Interviewer: One arginine on the target, the flagellar assembly factor FliW from Carboxydothermus hydrogenoformans, meets both chains of this antibody Fv.

The target sequence is MFILRLFSPAFGEIEADESQIFSFPEGLPGFSHLKKFLLIRHRDNSPFFFLIAIDEPEIYFILIEPSRLLADYHVELSCEQQGLLHLSEETPVLSLNIVRIPPEAKEMIINLKAPVVFNLQEKIARQIILDADYPVRYPIPLSKVKEKADAGTK

The starting design is VH: QVQLVQPGAEVKKPGTSVKLSCKASGGTFSEYAIHWVRQAPGQGLEWIGEIIPISGTANYAQKFQGRATLTVDKSTSTAYMELSSLRSEDTAVYYCAREEMHWGNKSKWGMDVWGQGTLLTVSS VL: DIVMTQSPDSLAMSLGERVTLNCKASQSVDDYLSWYQQKPGQSPKLLIYDASYRATGVPDRFSGSGSATDFTLTISSVQAEDVADYHCQQYYKYPLTFGQGTKLEIK

Predicted complex (target, then binder):
Amino acid sequence: MFILRLFSPAFGEIEADESQIFSFPEGLPGFSHLKKFLLIRHRDNSPFFFLIAIDEPEIYFILIEPSRLLADYHVELSCEQQGLLHLSEETPVLSLNIVRIPPEAKEMIINLKAPVVFNLQEKIARQIILDADYPVRYPIPLSKVKEKADAGTK
Amino acid sequence: QVQLVQPGAEVKKPGTSVKLSCKASGGTFSEYAIHWVRQAPGQGLEWIGEIIPISGTANYAQKFQGRATLTVDKSTSTAYMELSSLRSEDTAVYYCAREEMHWGNKSKWGMDVWGQGTLLTVSS
Amino acid sequence: DIVMTQSPDSLAMSLGERVTLNCKASQSVDDYLSWYQQKPGQSPKLLIYDASYRATGVPDRFSGSGSATDFTLTISSVQAEDVADYHCQQYYKYPLTFGQGTKLEIK
Repeated sequence: MFILRLFSPAFGEIEADESQIFSFPEGLPGFSHLKKFLLIRHRDNSPFFFLIAIDEPEIYFILIEPSRLLADYHVELSCEQQGLLHLSEETPVLSLNIVRIPPEAKEMIINLKAPVVFNLQEKIARQIILDADYPVRYPIPLSKVKEKADAGTK
Repeated sequence: QVQLVQPGAEVKKPGTSVKLSCKASGGTFSEYAIHWVRQAPGQGLEWIGEIIPISGTANYAQKFQGRATLTVDKSTSTAYMELSSLRSEDTAVYYCAREEMHWGNKSKWGMDVWGQGTLLTVSS
Repeated sequence: DIVMTQSPDSLAMSLGERVTLNCKASQSVDDYLSWYQQKPGQSPKLLIYDASYRATGVPDRFSGSGSATDFTLTISSVQAEDVADYHCQQYYKYPLTFGQGTKLEIK
């Protein structure tokens, strides 16, 4: 059931259901006033997602699911961070990382230090600063992403 | 308008330490990286490191690892760089600069606002 | 560390001439390169990011091109206010590194 229609200059007309809408109680850095975002997977079996501000849909972020590309990357939340996200051991969680991809670049840069963590049950999310010593700027070839996506489908 | 305000000059003796300040005004501090860059007289620019104010996370060029310490005071929107065991080769202008770190589709990229720099002179 | 090498070290141009400044990286930095202008006695100012995109307020006469290891800053018609040092900088990998600079003068 669709409960939201919005227009984004980058994505055109969008119809979304409740499962795709997340509350960001503190927004994102630089966008503390934006409290609700739409999460769309780029396409089936793609590790890429778009995070689109519902109140200002010209603003968006590109996110990637790092587990398919970086086997040693682990998102470990502190007790305080788990509390802020209302997490218990049974809570389904999605962790995605913001990426930077200039239009003609052959490699993307991933912010491994600050994943966006989604509580899939309560539909709340936050950008979390990890205690672990991960880099803010981590380059990865886009060809590696295409190879993993193709293998995952077939 | 965002400005980064730095003291104009500091004079120190070799073997001592200095703590340089960089105060942001006219905007929030939490969505930026603060970079520190120095320029010796007649020389090019040398990246010292960066700090992410929201997390306090710092990254350093290897040359400065162990001598430079980057910190922030979020309540005053001020970044600091402490440099220890000063030598005459540390004589330079020290700049702070900001870079947006939210990486949204409309982010401005690169160090788009610079302080005026602090001239550090290290001499006996 | 990725070494950024600029050429020439300095040049003097007549007003209205086309200026080409070069920056070479010791390994690929993809498109993650910026150019800064530093006028005498002033702080650096961002001109170009992502190899080819002009920063806010930068005149159209400034353009950047290149990718991977070889990059060029072009000033299509140099003006008196363009007297400055020009620096390239890669932000592909830590540590971030600058080229040594190119000094532009008007003869």

What surrounds that arginine?

Designer: FliW Arg137 forms salt bridges with heavy-chain Glu50 and Glu99, and touches heavy-chain Trp103 and light-chain Tyr94. Numbering runs sequentially along each chain. All complexes here are modeled, and the binding outcomes are predictions, not measurements.

Interviewer: What happens with heavy-chain Asn105→Gly plus light-chain Asp30→Trp and Lys93→Leu?

Designer: This mutant is predicted to bind far more weakly than the start. Originally, heavy-chain Asn105 in CDR-H3 and light-chain Asp30 in CDR-L1 hydrogen-bond to FliW's backbone, while light-chain Lys93 makes no lasting contact. Losing those bonds may matter, but the mutant cannot be placed reliably, and the substitutions' effects cannot be separated.

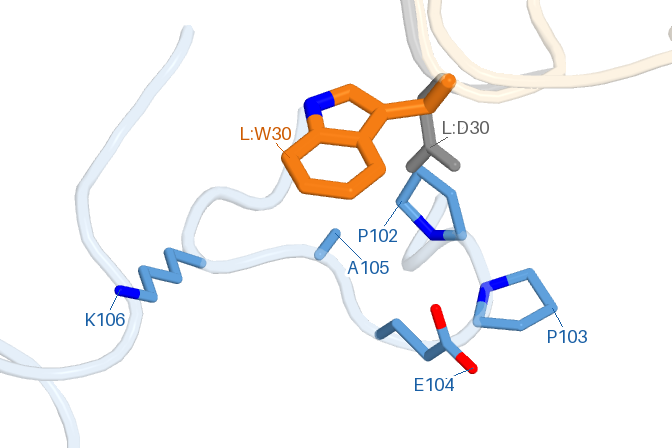
Light-chain Asp30→Trp near FliW Pro102 through Lys106, with the binders superimposed, the old side chain gray, the new orange and target residues blue. Dashes in these pictures mark polar contacts in a single prediction; a bond that most other predictions lack is treated as absent in the text.

Interviewer: And heavy-chain Asn105→Val alone?

Designer: It is expected to be a weaker binder than the start. Valine keeps the backbone-to-backbone bond with FliW Tyr60, but its nonpolar side chain cannot hydrogen-bond to the backbone of Glu58 and Tyr60. That probably contributes, though other contacts shift too, including a lost hydrogen bond between light-chain Tyr94 and FliW Arg137.

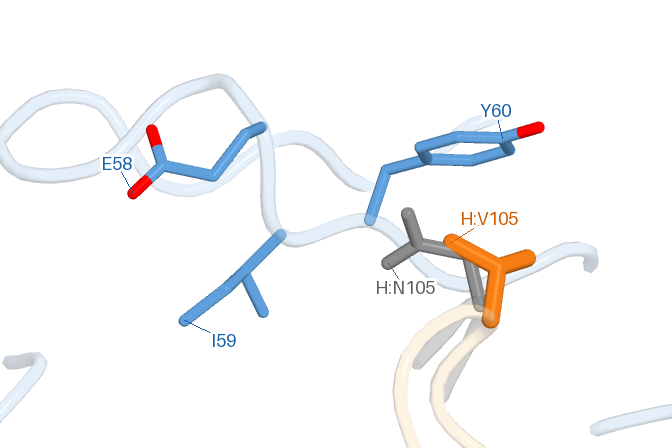
Heavy-chain Asn105→Val beside FliW Glu58, Ile59 and Tyr60.

Interviewer: How about heavy-chain Thr57→Gln with light-chain Asp50→Tyr and Tyr53→Ile?

Designer: Together they are predicted to impair binding severely. In the start, light-chain Asp50 and Tyr53 in CDR-L2 meet FliW Arg100 and Pro103 respectively, while heavy-chain Thr57 grazes FliW Lys113. The new arrangement is too uncertain to explain the decline or single out a substitution.

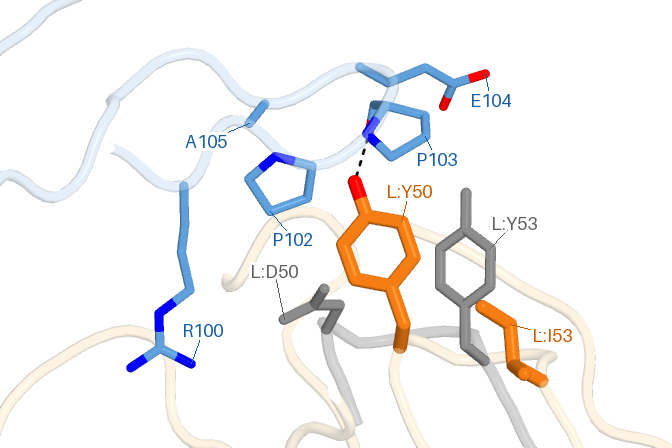
Light-chain Asp50→Tyr and Tyr53→Ile near FliW Arg100, Pro102 and Pro103.

Interviewer: What does light-chain Asp30→Thr do?

Designer: The mutant is predicted to bind much more weakly than the start. Aspartate rests against FliW Ala105 and Lys106 and hydrogen-bonds to the backbone of Lys106 and Glu107. A carboxylate suits backbone NH groups, and neutral, branched threonine may not reproduce that fit. Without a dependable model of the mutant, this remains an inference.

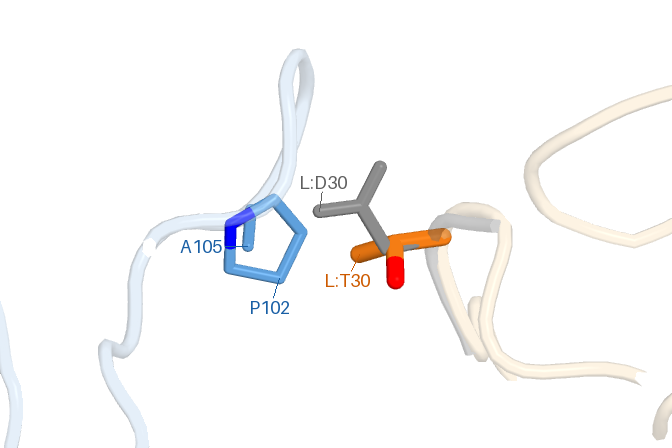
Light-chain Asp30→Thr, superimposed, near FliW Pro102 and Ala105.

Interviewer: And light-chain Asp50→Ile?

Designer: A much weaker binder is expected, so the start remains the running best. Aspartate forms a salt bridge with FliW Arg100 and touches Pro102. Isoleucine gives up the charge, perhaps with nothing to compensate, although its own contacts cannot be established.

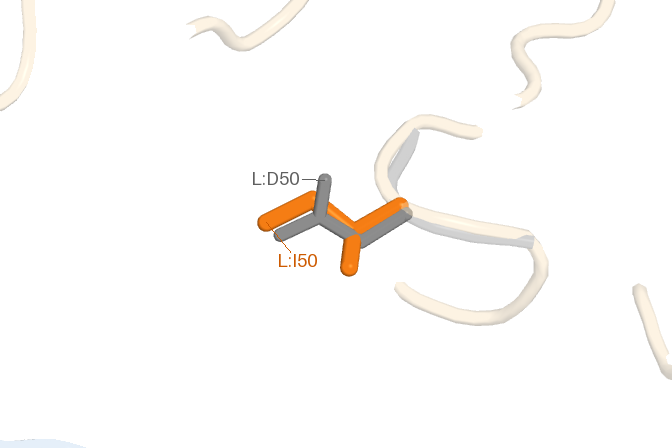
Light-chain Asp50→Ile, with the old and new binders superimposed.

Interviewer: What about heavy-chain Glu31→Asp and Asn105→Ser with light-chain Asp31→Arg?

Designer: This mutant is predicted to bind more tightly and becomes the running best. Light-chain Asp31 only brushes FliW Glu104 and Ala105, whereas arginine lies against both, forms a salt bridge with Glu104 and hydrogen-bonds to the Pro103 backbone. Heavy-chain Ser105 preserves the bonds to FliW Glu58 and Tyr60, and heavy-chain Asp31 still touches FliW Pro29 and Gly30. A positive charge beside an acidic target residue is a plausible cause, but that substitution is not isolated.

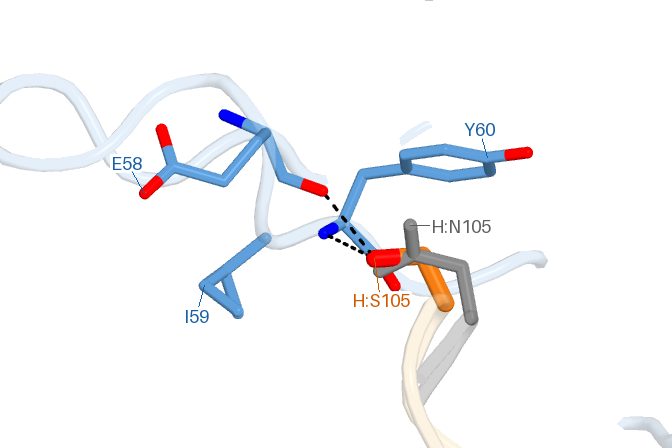
Heavy-chain Asn105→Ser beside FliW Glu58, Ile59 and Tyr60.

Interviewer: From there, what follows from heavy-chain Asp31→Glu, Trp103→Met and Ser105→Asn?

Designer: They are predicted to impair binding greatly. Two substitutions restore starting residues. The other removes the CDR-H3 tryptophan lying against FliW Ile98, Val99, Arg100, Ile109, Ile110, Asn111 and Arg137. Slender methionine probably cannot cover that surface, but with three changes and no trustworthy placement, it is only the leading suspect.

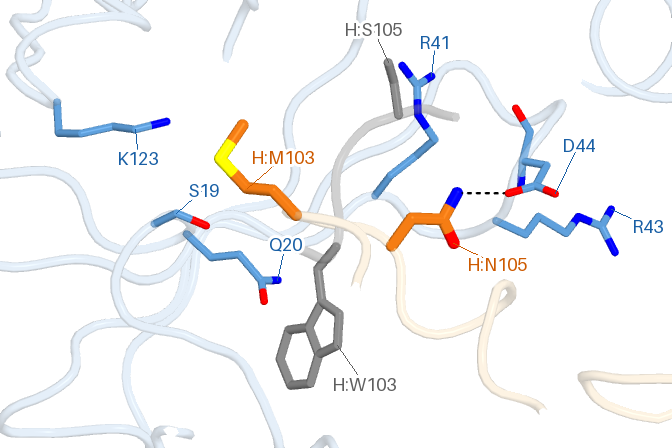
Heavy-chain Trp103→Met and Ser105→Asn, superimposed, with FliW Ser19, Gln20, Arg41, Arg43, Asp44 and Lys123.

Interviewer: How does heavy-chain Lys106→Ala, also in CDR-H3, fare?

Designer: It is expected to be a far weaker binder than the running best. Lysine lies along FliW Glu58 and Ile59. Alanine lacks both its reach and its positive charge near the glutamate. Either could matter, though the mutant's position on the target is unresolved.

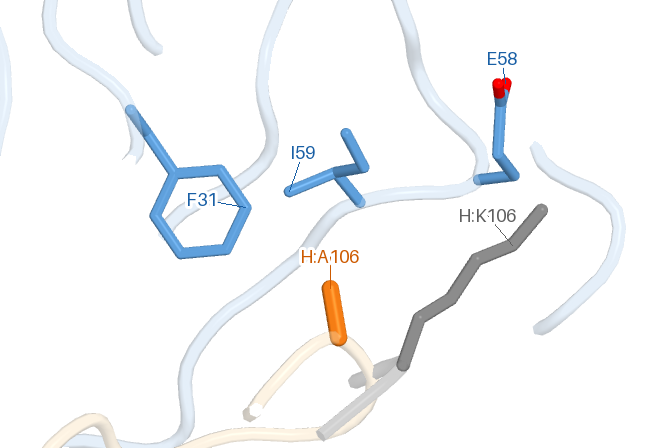
Heavy-chain Lys106→Ala near FliW Phe31, Glu58 and Ile59.

Interviewer: And light-chain Leu96→Phe, in CDR-L3?

Designer: That is predicted to improve binding, and it joins the running best. Leucine has no consistent target contact, while phenylalanine reaches FliW Arg137. Aromatic rings pair well with arginine's flat, charged group, so the ring may help enclose a residue already held by salt bridges.

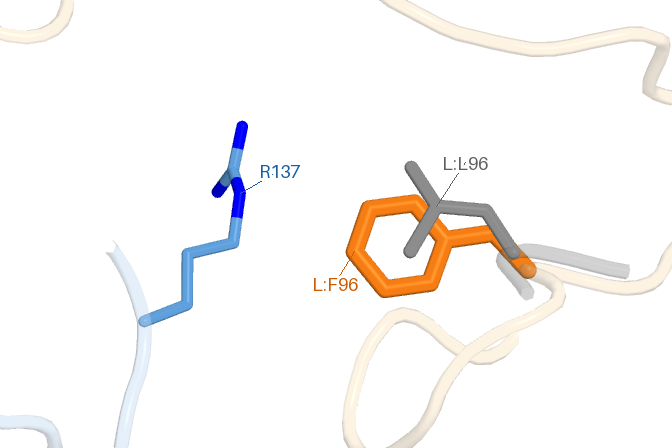
Light-chain Leu96→Phe beside FliW Arg137.

Interviewer: What of heavy-chain Asp31→Asn, in CDR-H1?

Designer: The mutant is predicted to bind more weakly, so aspartate stays. Local contacts do not explain this, since asparagine still touches FliW Pro29 and Gly30 and hydrogen-bonds to the Gly30 backbone. Elsewhere, light-chain Arg31 loses its salt bridge with FliW Glu104, which may contribute.

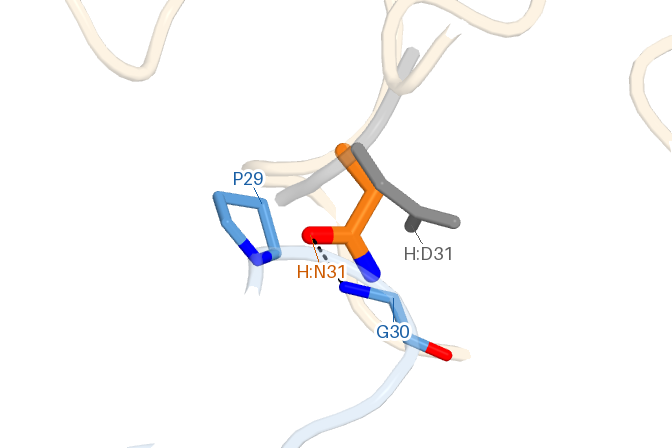
Heavy-chain Asp31→Asn beside FliW Pro29 and Gly30.

Interviewer: What happens with heavy-chain Ser55→Tyr, in CDR-H2?

Designer: It is expected to be a stronger binder and becomes the running best. In the preceding design, serine touches only FliW Lys113. Tyrosine lies against the target's Ala114, Gln127, Ile129 and Val136, and hydrogen-bonds to Asn111 and Gln127. A ring tipped with a hydroxyl seems well suited to this mix of nonpolar surface and amide groups.

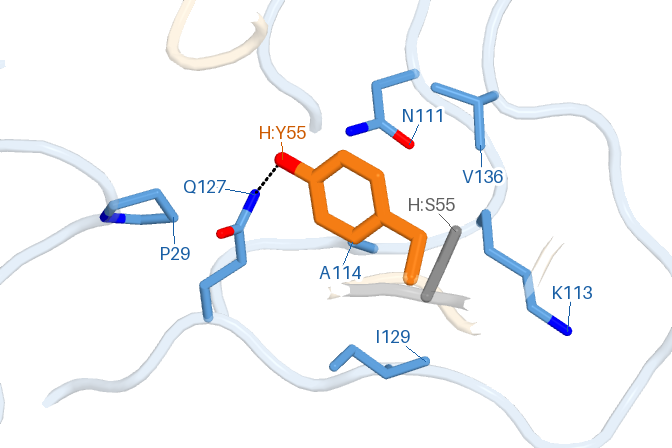
Heavy-chain Ser55→Tyr among FliW Asn111, Lys113, Ala114, Gln127, Ile129 and Val136.

Interviewer: And light-chain Asp50→Tyr on its own?

Designer: Predicted binding is about the same, and the running best keeps aspartate. Tyrosine gives up the salt bridge with FliW Arg100 but covers Pro102, Pro103 and Ala105. Heavy-chain Ser107 and Lys108 pick up hydrogen bonds to that arginine, while heavy-chain Trp103 loses some packing. The gains may offset the losses in a way isoleucine does not achieve, although the surrounding design also differs between those mutants.

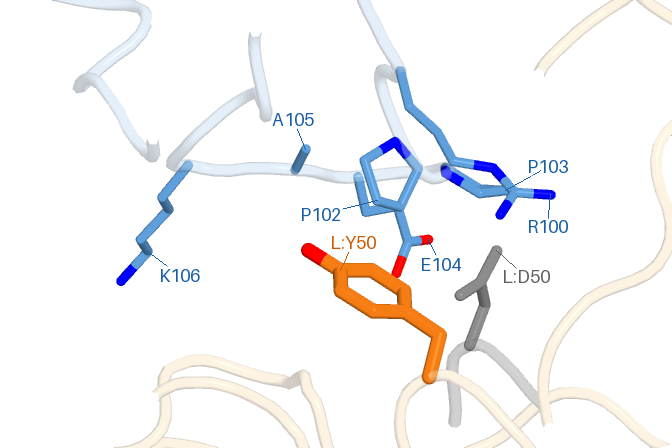
Light-chain Asp50→Tyr near FliW Arg100, Pro102, Pro103 and Ala105.

Interviewer: What does light-chain Tyr92→Lys do in CDR-L3?

Designer: It leaves expected binding essentially unchanged and is not kept. Tyrosine hydrogen-bonds to FliW Glu107 and rests against it and Pro139. Lysine offers a salt bridge to Glu107 instead, but the ring's packing disappears, and light-chain Asp30 now sits close to that like-charged glutamate. These effects plausibly cancel.

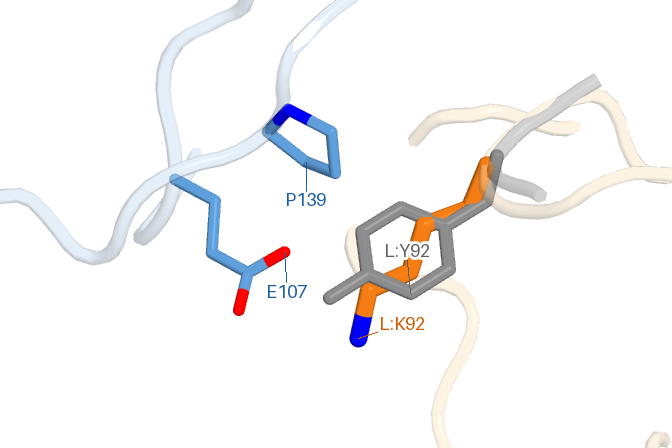
Light-chain Tyr92→Lys beside FliW Glu107 and Pro139.

Interviewer: How about light-chain Tyr32→Trp, in CDR-L1?

Designer: This mutant is predicted to bind about as tightly as the running best, so tyrosine stays. Both rings touch FliW Pro102 and Ile109. Tryptophan adds contact with the target's Arg100 and Met108 but loses the hydrogen bond to the Glu107 backbone, and some heavy-chain packing slips. It looks like an even exchange.

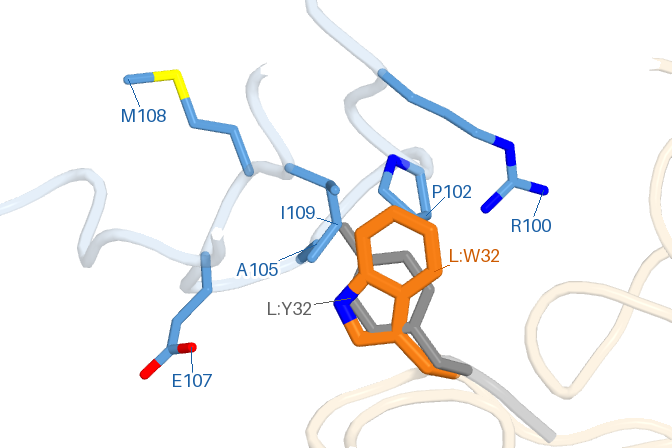
Light-chain Tyr32→Trp among FliW Arg100, Pro102, Glu107, Met108 and Ile109.

Interviewer: Which design ranks highest overall?

Designer: The one carrying heavy-chain Glu31→Asp, Ser55→Tyr and Asn105→Ser with light-chain Asp31→Arg and Leu96→Phe. It is predicted to bind far more tightly than the start, with a confidently modeled interface.

Its sequence is VH: QVQLVQPGAEVKKPGTSVKLSCKASGGTFSDYAIHWVRQAPGQGLEWIGEIIPIYGTANYAQKFQGRATLTVDKSTSTAYMELSSLRSEDTAVYYCAREEMHWGSKSKWGMDVWGQGTLLTVSS VL: DIVMTQSPDSLAMSLGERVTLNCKASQSVDRYLSWYQQKPGQSPKLLIYDASYRATGVPDRFSGSGSATDFTLTISSVQAEDVADYHCQQYYKYPFTFGQGTKLEIK

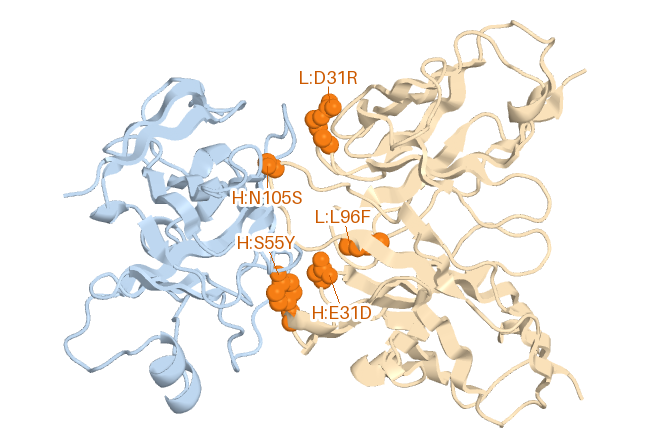
The whole final complex, with FliW pale blue, the binder pale orange and side chains that differ from the start as orange spheres.

Interviewer: So what does FliW want from a binder?

Designer: The predictions favor surrounding FliW Arg137 with acids and aromatic rings: heavy-chain Glu50, Glu99 and Trp103, and light-chain Tyr94 and Phe96. That tryptophan also spans the neighboring target strands, while heavy-chain Tyr55 combines packing with hydrogen bonds. Along FliW Glu58 to Tyr60, they favor a small hydrogen-bonding side chain at heavy-chain 105 and a long, positive lysine beside it. Near FliW Pro103 to Glu107, they favor light-chain Asp30 and, less certainly, light-chain Arg31.

They disfavor asparagine at heavy-chain 31, valine at 105, alanine at 106 and probably methionine at 103, along with threonine at light-chain 30 and isoleucine at 50. Light-chain positions 32, 50 and 92 allow some change, apparently when new contacts replace those given up.